Biochemist: Which surface of the target does this binder cover?

Structural biologist: A mostly helical patch near the N-terminus of a LAGLIDADG family homing endonuclease from Nitrososphaerota. The binding effects and structures we discuss are inferred by computation, not observed.

Biochemist: The target sequence is MKSKKTVKIFWLRAFFDDEGTVDKTNFVVRVKSMNVAGLNQARCLMTTIGVPSRITGPNCDDSWYLTVSRRDLIKFQKMIGFNHSEKKLLLEKILNGSE

The starting minibinder, 94 residues long, is SLEEFLRDFLEVAIEILKDLIKTSGSPEAEKLLKELEEIKKNSDDPLEALKKAYEALKEFAKSNPDPSPFFYAGVRVLPHILKDFREEKEKEKN

The predicted pose of the binder on its target:
């Protein structure tokens, strides 16, 4: 179980680098995708390593969101985070701010 | 260890692939699943097995113009992980 954690972290970090957005207006990290099955795969993996997330949708354009809420952002940063420099910096700014 | 990483990587990839097959029914995904299970079963050299798995995943990504974005993320990072393991192994020889 712990041995799979490293693989899950690498996979999720790559996913959020590719598809993730830091939403500084709502103070969340989210992924917008038409592929709800893929979002649920990511959500399930995140749960196994202790990073809660939720899926909402479908939206008006038939897309879905996978969202890491404000209260879980520190856990997301610590466990998964970003290698993408702009997204990493933006997350740091949000978490260092008053909100 | 590399052996534990290989086993874990293949198990995660196989779980994701089985779910993809359930939702989309892809002959290419079924072929890849069989290849990954065979690699897992017959693996004597973990580094070679992981290289074989990477090549199979890469070929799957080429033949599927729109694979699951989550699955593709795993394929993208694997060569960097392999490089890190090879470099660690060279340091241990000394």
């Amino acid at each position: 179980m712990k041995s799979k954690k490293t693989v899950k972290i690498f996979w999720l970090r790559a996913f959020f680098d590719d598809e993730g957005t830091v939403d500084k207006t709502n103070f969340v990290v989210r992924v917008k995708s038409m592929n709800v099955a893929g979002l649920n795969q990511a959500r399930c993996l995140m749960t196994t390593i202790g990073v809660p997330s939720r899926i909402t949708g479908p939206n008006c354009d038939d897309s879905w969101y996978l969202t890491v809420s404000r209260r879980d952002l520190i856990k997301f940063q610590k466990m998964i985070g970003f290698n993408h420099s702009e997204k990493k910096l933006l997350l740091e700014k949000i978490l260092n701010g008053s909100e | 260890s590399l052996e534990e990483f290989l086993r874990d990587f293949l198990e995660v990839a196989i779980e994701i692939l089985k779910d993809l097959i359930k939702t989309s029914g892809s002959p290419e995904a079924e072929k890849l699943l069989k290849e990954l299970e065979e690699i897992k079963k017959n693996s004597d050299d973990p580094l070679e097995a992981l290289k074989k798995a990477y090549e199979a995943l890469k070929e799957f990504a080429k033949s599927n113009p729109d694979p699951s974005p989550f699955f593709y993320a795993g394929v993208r990072v694997l060569p960097h992980i392999l490089k890190d393991f090879r470099e660690e192994k060279e340091k241990e020889k000394n």

The first round is G74L, where the binder's helix 4 grazes target Trp11. How does its affinity compare?

Structural biologist: It is predicted to fall short of the starting design, which remains the current lead. No reliable pose emerges, perhaps because leucine needs room that glycine does not.

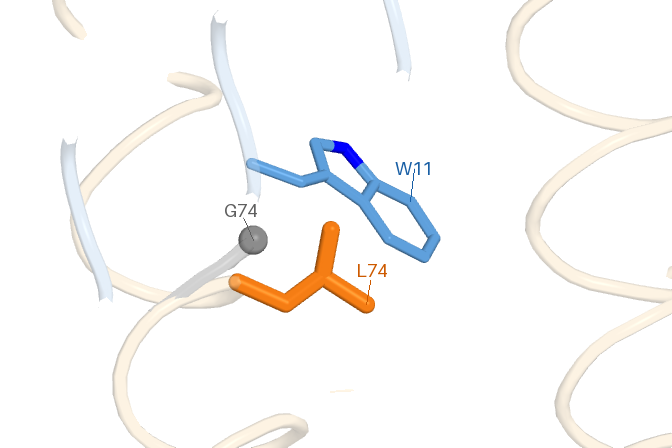
G74L beside target Trp11, with the old residue gray, the new orange and the target blue. Only one of the repeated predictions is pictured each time, with dashes for its possible hydrogen bonds; the discussion ignores those that don't recur across predictions.

Biochemist: Next is E11R+F70L+A73F. Binder Glu11 salt-bridges target Lys4, Phe70 nestles among target Trp11, Leu12, Phe15, Gln41, Ala42 and Leu45, and Ala73 meets target Ala14 and Phe15. Which way does affinity move?

Structural biologist: Sharply downward in the prediction, with no dependable pose. Charge repulsion, lost aromatic packing or crowding could each contribute.

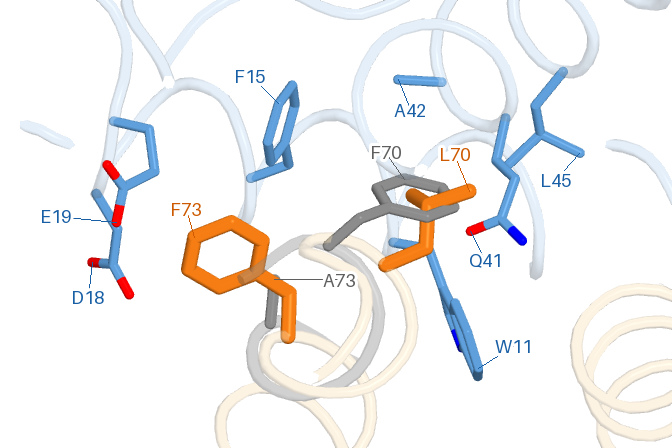
F70L+A73F with target Trp11, Phe15 and Leu45.

Biochemist: Would N42A+D45S+F71M be expected to loosen or tighten the binder's hold? The two loop residues have no steady partner, and Phe71 brushes target Trp11.

Structural biologist: Loosen it, as modelled, and the pose is uncertain. Those sparse contacts don't explain why.

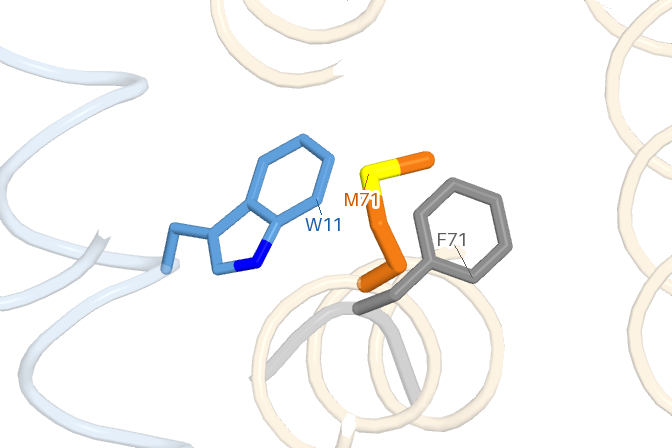
F71M near target Trp11.

Biochemist: What is your estimate for D8E+A13M+D19T? In helix 1, Asp8 touches target Lys4 and hydrogen-bonds Ser3, Ala13 meets target Trp11, and Asp19 skims target Gln41.

Structural biologist: Predicted binding is preserved, so the current lead stays. Met13 still meets Trp11 and Thr19 rests against Gln41, but the Ser3 hydrogen bond and binder Glu11's salt bridge disappear. Gains and losses may cancel.

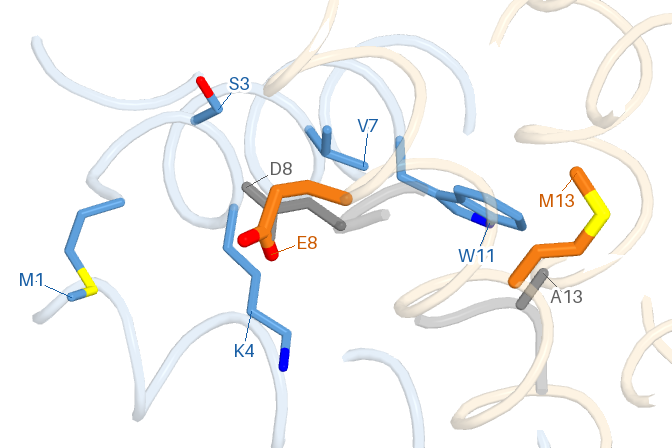
D8E+A13M with target Ser3, Lys4 and Trp11.

Biochemist: How does E15T+F70L+F71H compare? Glu15 salt-bridges target Lys4, and both phenylalanines adjoin target Trp11, Phe70 much more closely.

Structural biologist: It is predicted to trail the current lead, without a trustworthy pose. Leucine again replaces Phe70, suggesting the ring matters, though neither round isolates it.

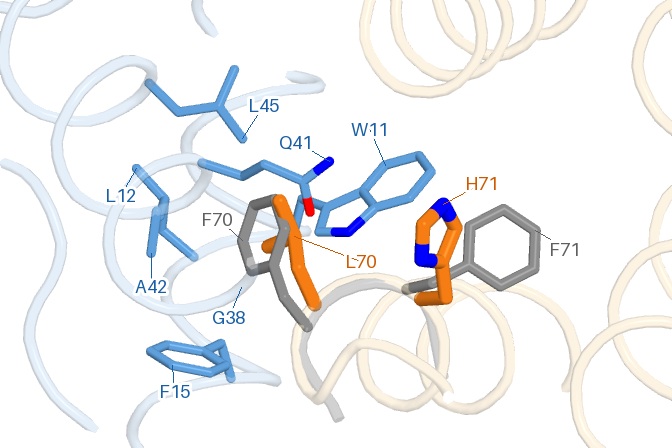
F70L+F71H with target Trp11, Phe15 and Gln41.

Biochemist: Where does A13K+S68E+I81V take affinity? Ala13 meets target Trp11, Ser68 skims target Asn35, Gly38 and Gln41, and Ile81 has no steady partner.

Structural biologist: Far downward, by prediction, and no convincing pose forms. Either new charge might be costly to bury.

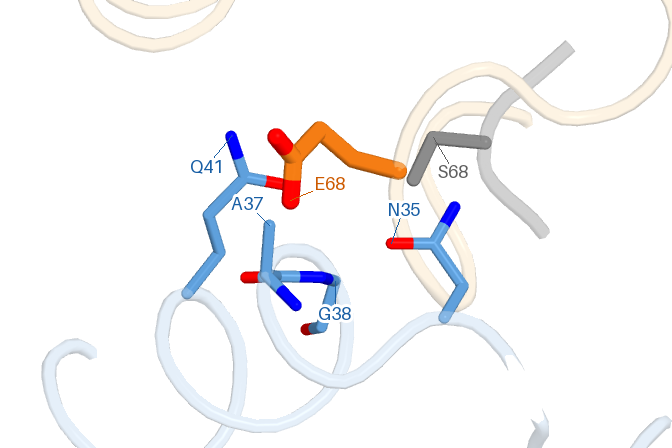
S68E laid onto the earlier pose, near target Asn35, Gly38 and Gln41.

Biochemist: Would A73F+G74M help or hurt? These small residues face target Ala14, Phe15 and Trp11.

Structural biologist: Hurt, the model says. Phe73 shifts to Trp11, Met74 finds no steady partner, and hydrogen bonds to target Trp11 and Gln41 vanish. Bulk here probably displaces the helix, consistent with G74L.

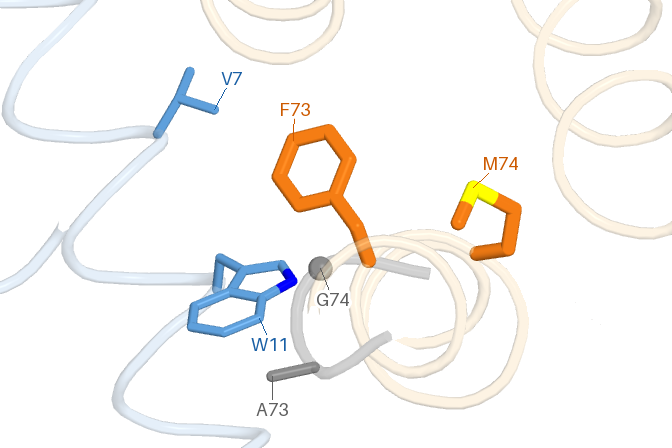
A73F+G74M near target Val7 and Trp11, with the old binder laid onto the new pose.

Biochemist: Does I16L+P69A strengthen, weaken or preserve binding? Ile16 contacts target Trp11 and Gln41, and Pro69 lies against target Glu19 and Asn35.

Structural biologist: Strengthens, by this estimate, making it the current lead. Leu16 keeps both partners, including a backbone hydrogen bond to Gln41, while Ala69 only grazes target Phe15 and Asn35. The contacts don't explain the gain, and neither mutation can claim it alone.

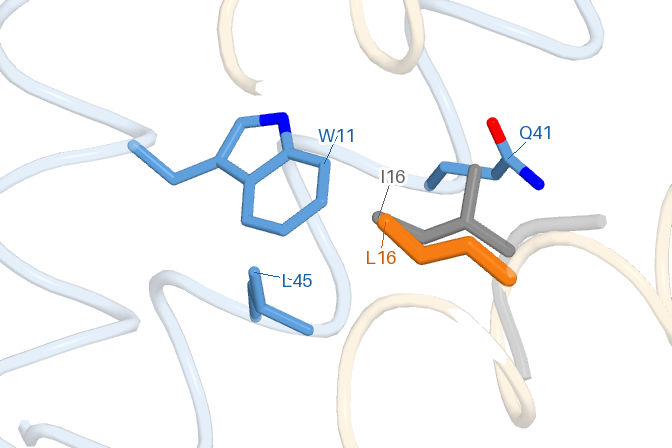
I16L with target Trp11, Gln41 and Leu45.

Biochemist: How does A13S compare, changing only the alanine against target Trp11?

Structural biologist: Its predicted affinity falls short. Ser13 hardly reaches Trp11, although binder Asp66 gains a backbone hydrogen bond to target Asn35. This spot probably prefers nonpolar side chains, which fits the methionine and lysine rounds.

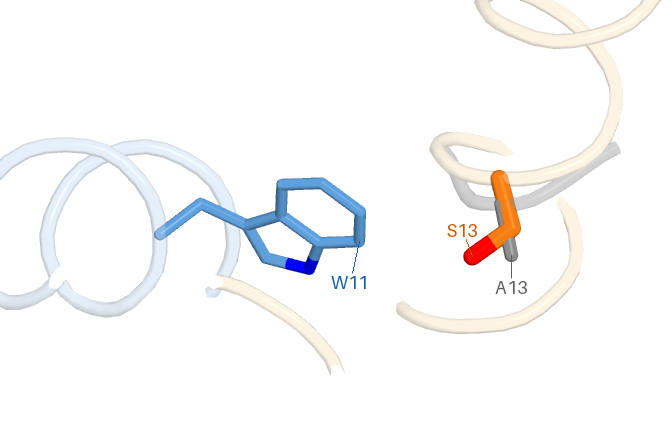
A13S beside target Trp11.

Biochemist: Which direction for F5Y+E11D+L20K? Phe5 lies on target Val7 and Phe10, Glu11 pairs with target Lys4, and Leu20 brushes target Gln41.

Structural biologist: Downward, as computed. Tyr5 loosens its hold, Asp11 loses the salt bridge, and Lys20 stays marginal. The added hydroxyl and shorter acid may both fit poorly, despite new hydrogen bonds from binder Asp8.

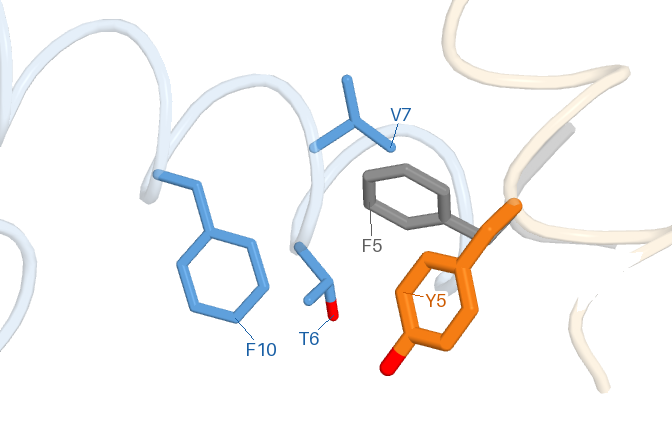
F5Y with target Thr6, Val7 and Phe10.

Biochemist: Is D8W+E11W better or worse? Both acids touch target Lys4, and Asp8 also meets target Val7.

Structural biologist: Much worse in the model, with no credible pose. Two large rings plausibly crowd the lysine while removing its charge partners.

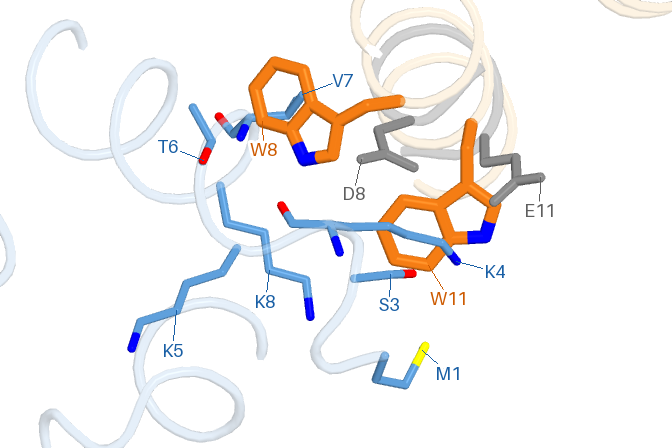
D8W+E11W laid onto the earlier pose, near target Ser3, Lys4 and Val7.

Biochemist: What do you estimate for F71W? Phe71 only skims target Trp11 and Gln41.

Structural biologist: Predicted binding strengthens greatly, and this becomes the current lead. Trp71 presses against Trp11 and hydrogen-bonds Gln41, while binder Val77 also reaches Trp11 and a few contacts elsewhere lapse. Indole probably suits this site by combining a broad face with an NH donor, a pairing that phenylalanine, methionine and the smaller histidine lack.

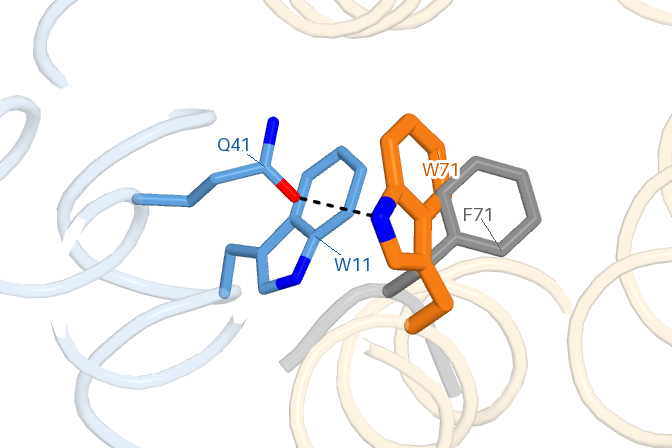
F71W with target Trp11 and Gln41.

Biochemist: How does S24E+P67V+R76K compare? Ser24 has no steady partner, loop residue Pro67 grazes target Asn35, and Arg76 salt-bridges target Asp18.

Structural biologist: It is predicted to outperform the current lead and replaces it. Val67 settles against target Ala37 and Gly38, binder Asp66 gains a backbone-to-backbone hydrogen bond with Gly38, Lys76 keeps the bridge, and Glu24 brushes Ala37. A better-seated loop is a plausible cause, though the mutations aren't separated.

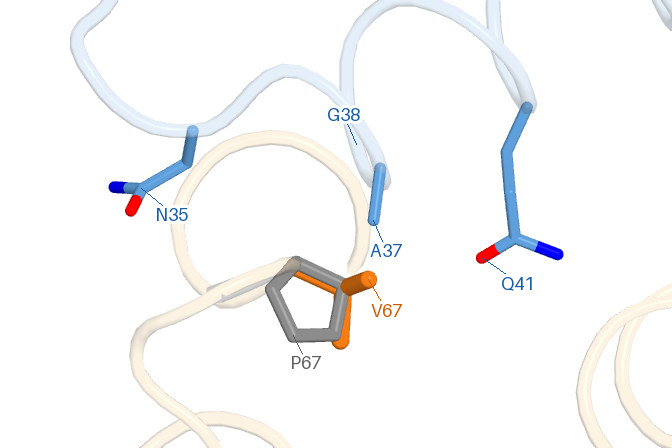
P67V with target Asn35, Ala37 and Gly38.

Biochemist: Does affinity move with P65E? Pro65's backbone hydrogen-bonds target Asn35.

Structural biologist: It stays put in the prediction, so the proline remains. Glu65 keeps that bond, which presumably depends little on the side chain.

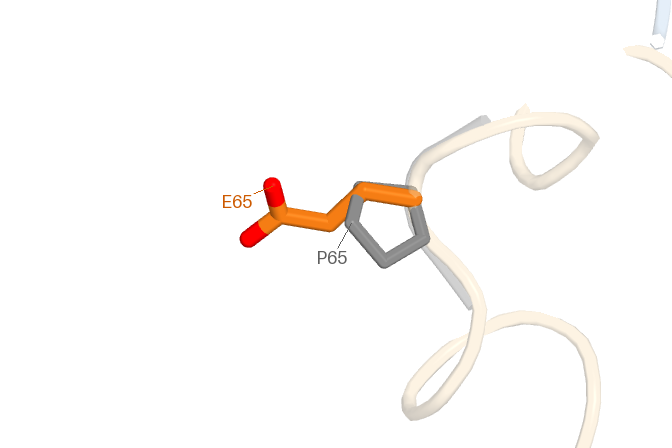
P65E, with no target residue close enough to draw.

Biochemist: Would D66N be better or worse, given Asp66's backbone bond to target Gly38?

Structural biologist: Neither, as modelled, and it isn't adopted. The bond persists, so the charge seems dispensable.

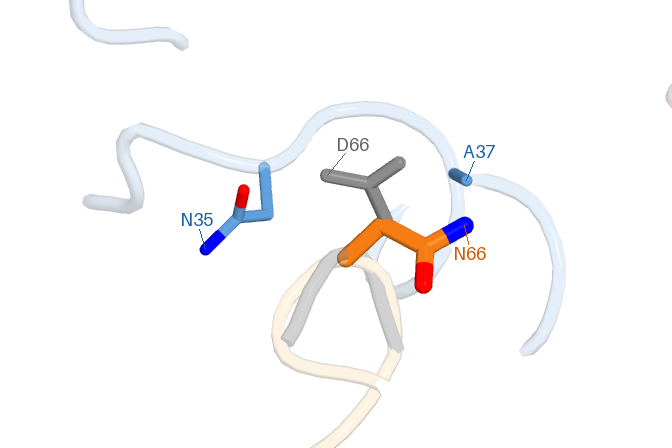
D66N near target Asn35 and Ala37.

Biochemist: Your estimate for F5Y+V12F+F70D? Phe5 covers target Lys2, Thr6, Val7 and Phe10, Val12 fits among target Lys4, Val7, Lys8 and Trp11, and Phe70 still fills its hollow.

Structural biologist: Predicted binding weakens severely, leaving no reliable pose. Aspartate in a largely nonpolar hollow is a likely culprit, but Phe12 could also crowd its neighbors, and Tyr5 may contribute.

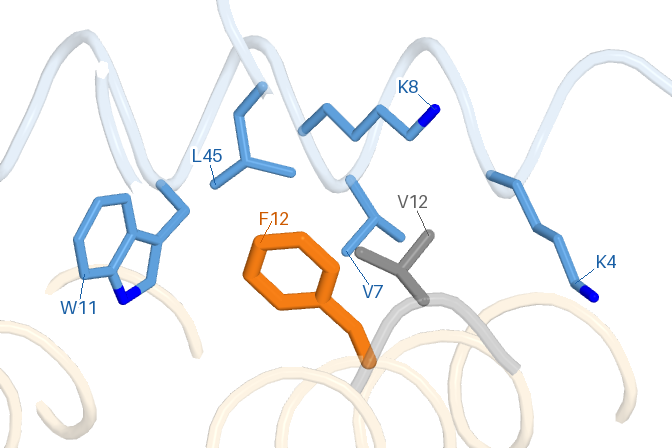
V12F with target Val7, Lys8 and Trp11.

Biochemist: How does D19L+A53V+D66N compare? Asp19 and Ala53 lack steady partners, and Asp66 bonds to target Gly38.

Structural biologist: It closely matches the current lead in predicted affinity and isn't kept. Leu19 reaches target Gln41 and Cys44, Val53 makes no steady contact, and Asn66 retains the bond. Binder Phe70 loses touch with target Gly38 and Leu45, perhaps offsetting the gain.

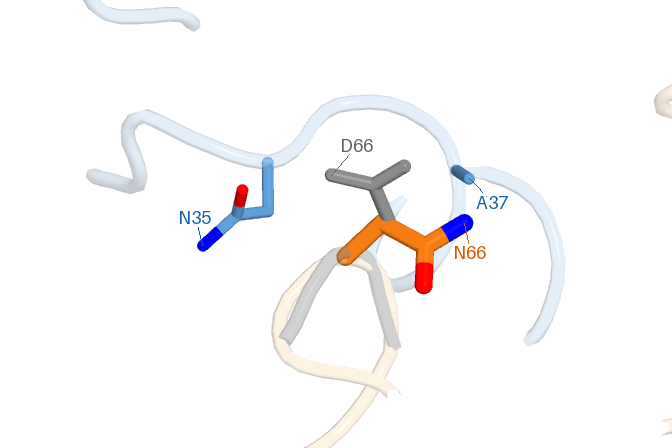
D66N with target Asn35 and Ala37.

Biochemist: Which design is best overall?

Structural biologist: The one carrying I16L+S24E+P67V+P69A+F71W+R76K, with a confidently modelled interface and far better predicted binding than the start. Its sequence is SLEEFLRDFLEVAIELLKDLIKTEGSPEAEKLLKELEEIKKNSDDPLEALKKAYEALKEFAKSNPDVSAFWYAGVKVLPHILKDFREEKEKEKN

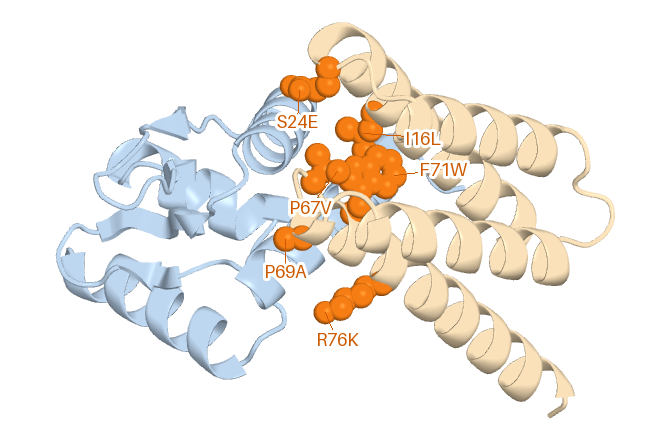
The final complex, target pale blue and binder pale orange, with changed side chains as orange spheres.

Biochemist: So what does this target want from a binder?

Structural biologist: The predictions favor a nonpolar collar around target Trp11, built from binder Phe9, Val12, Ala13, Leu16, Phe70, Trp71 and Val77, with Phe5 covering target Val7 and Phe10. Tryptophan at 71, which also hydrogen-bonds target Gln41, has the clearest support. They favor keeping phenylalanine at 70 and small residues at 73 and 74. At the edges, they favor acids near target Lys4, a positive charge at 76 facing target Asp18, and valine at 67 against target Ala37 and Gly38. Binder positions 65 and 66 bond through their backbones and appear more tolerant.

They disfavor polar residues at 13, bulk at 74 and paired tryptophans at 8 and 11. The warnings against replacing Phe5 or Phe70 and enlarging Val12 or Ala73 are less certain, because those mutations always come with others.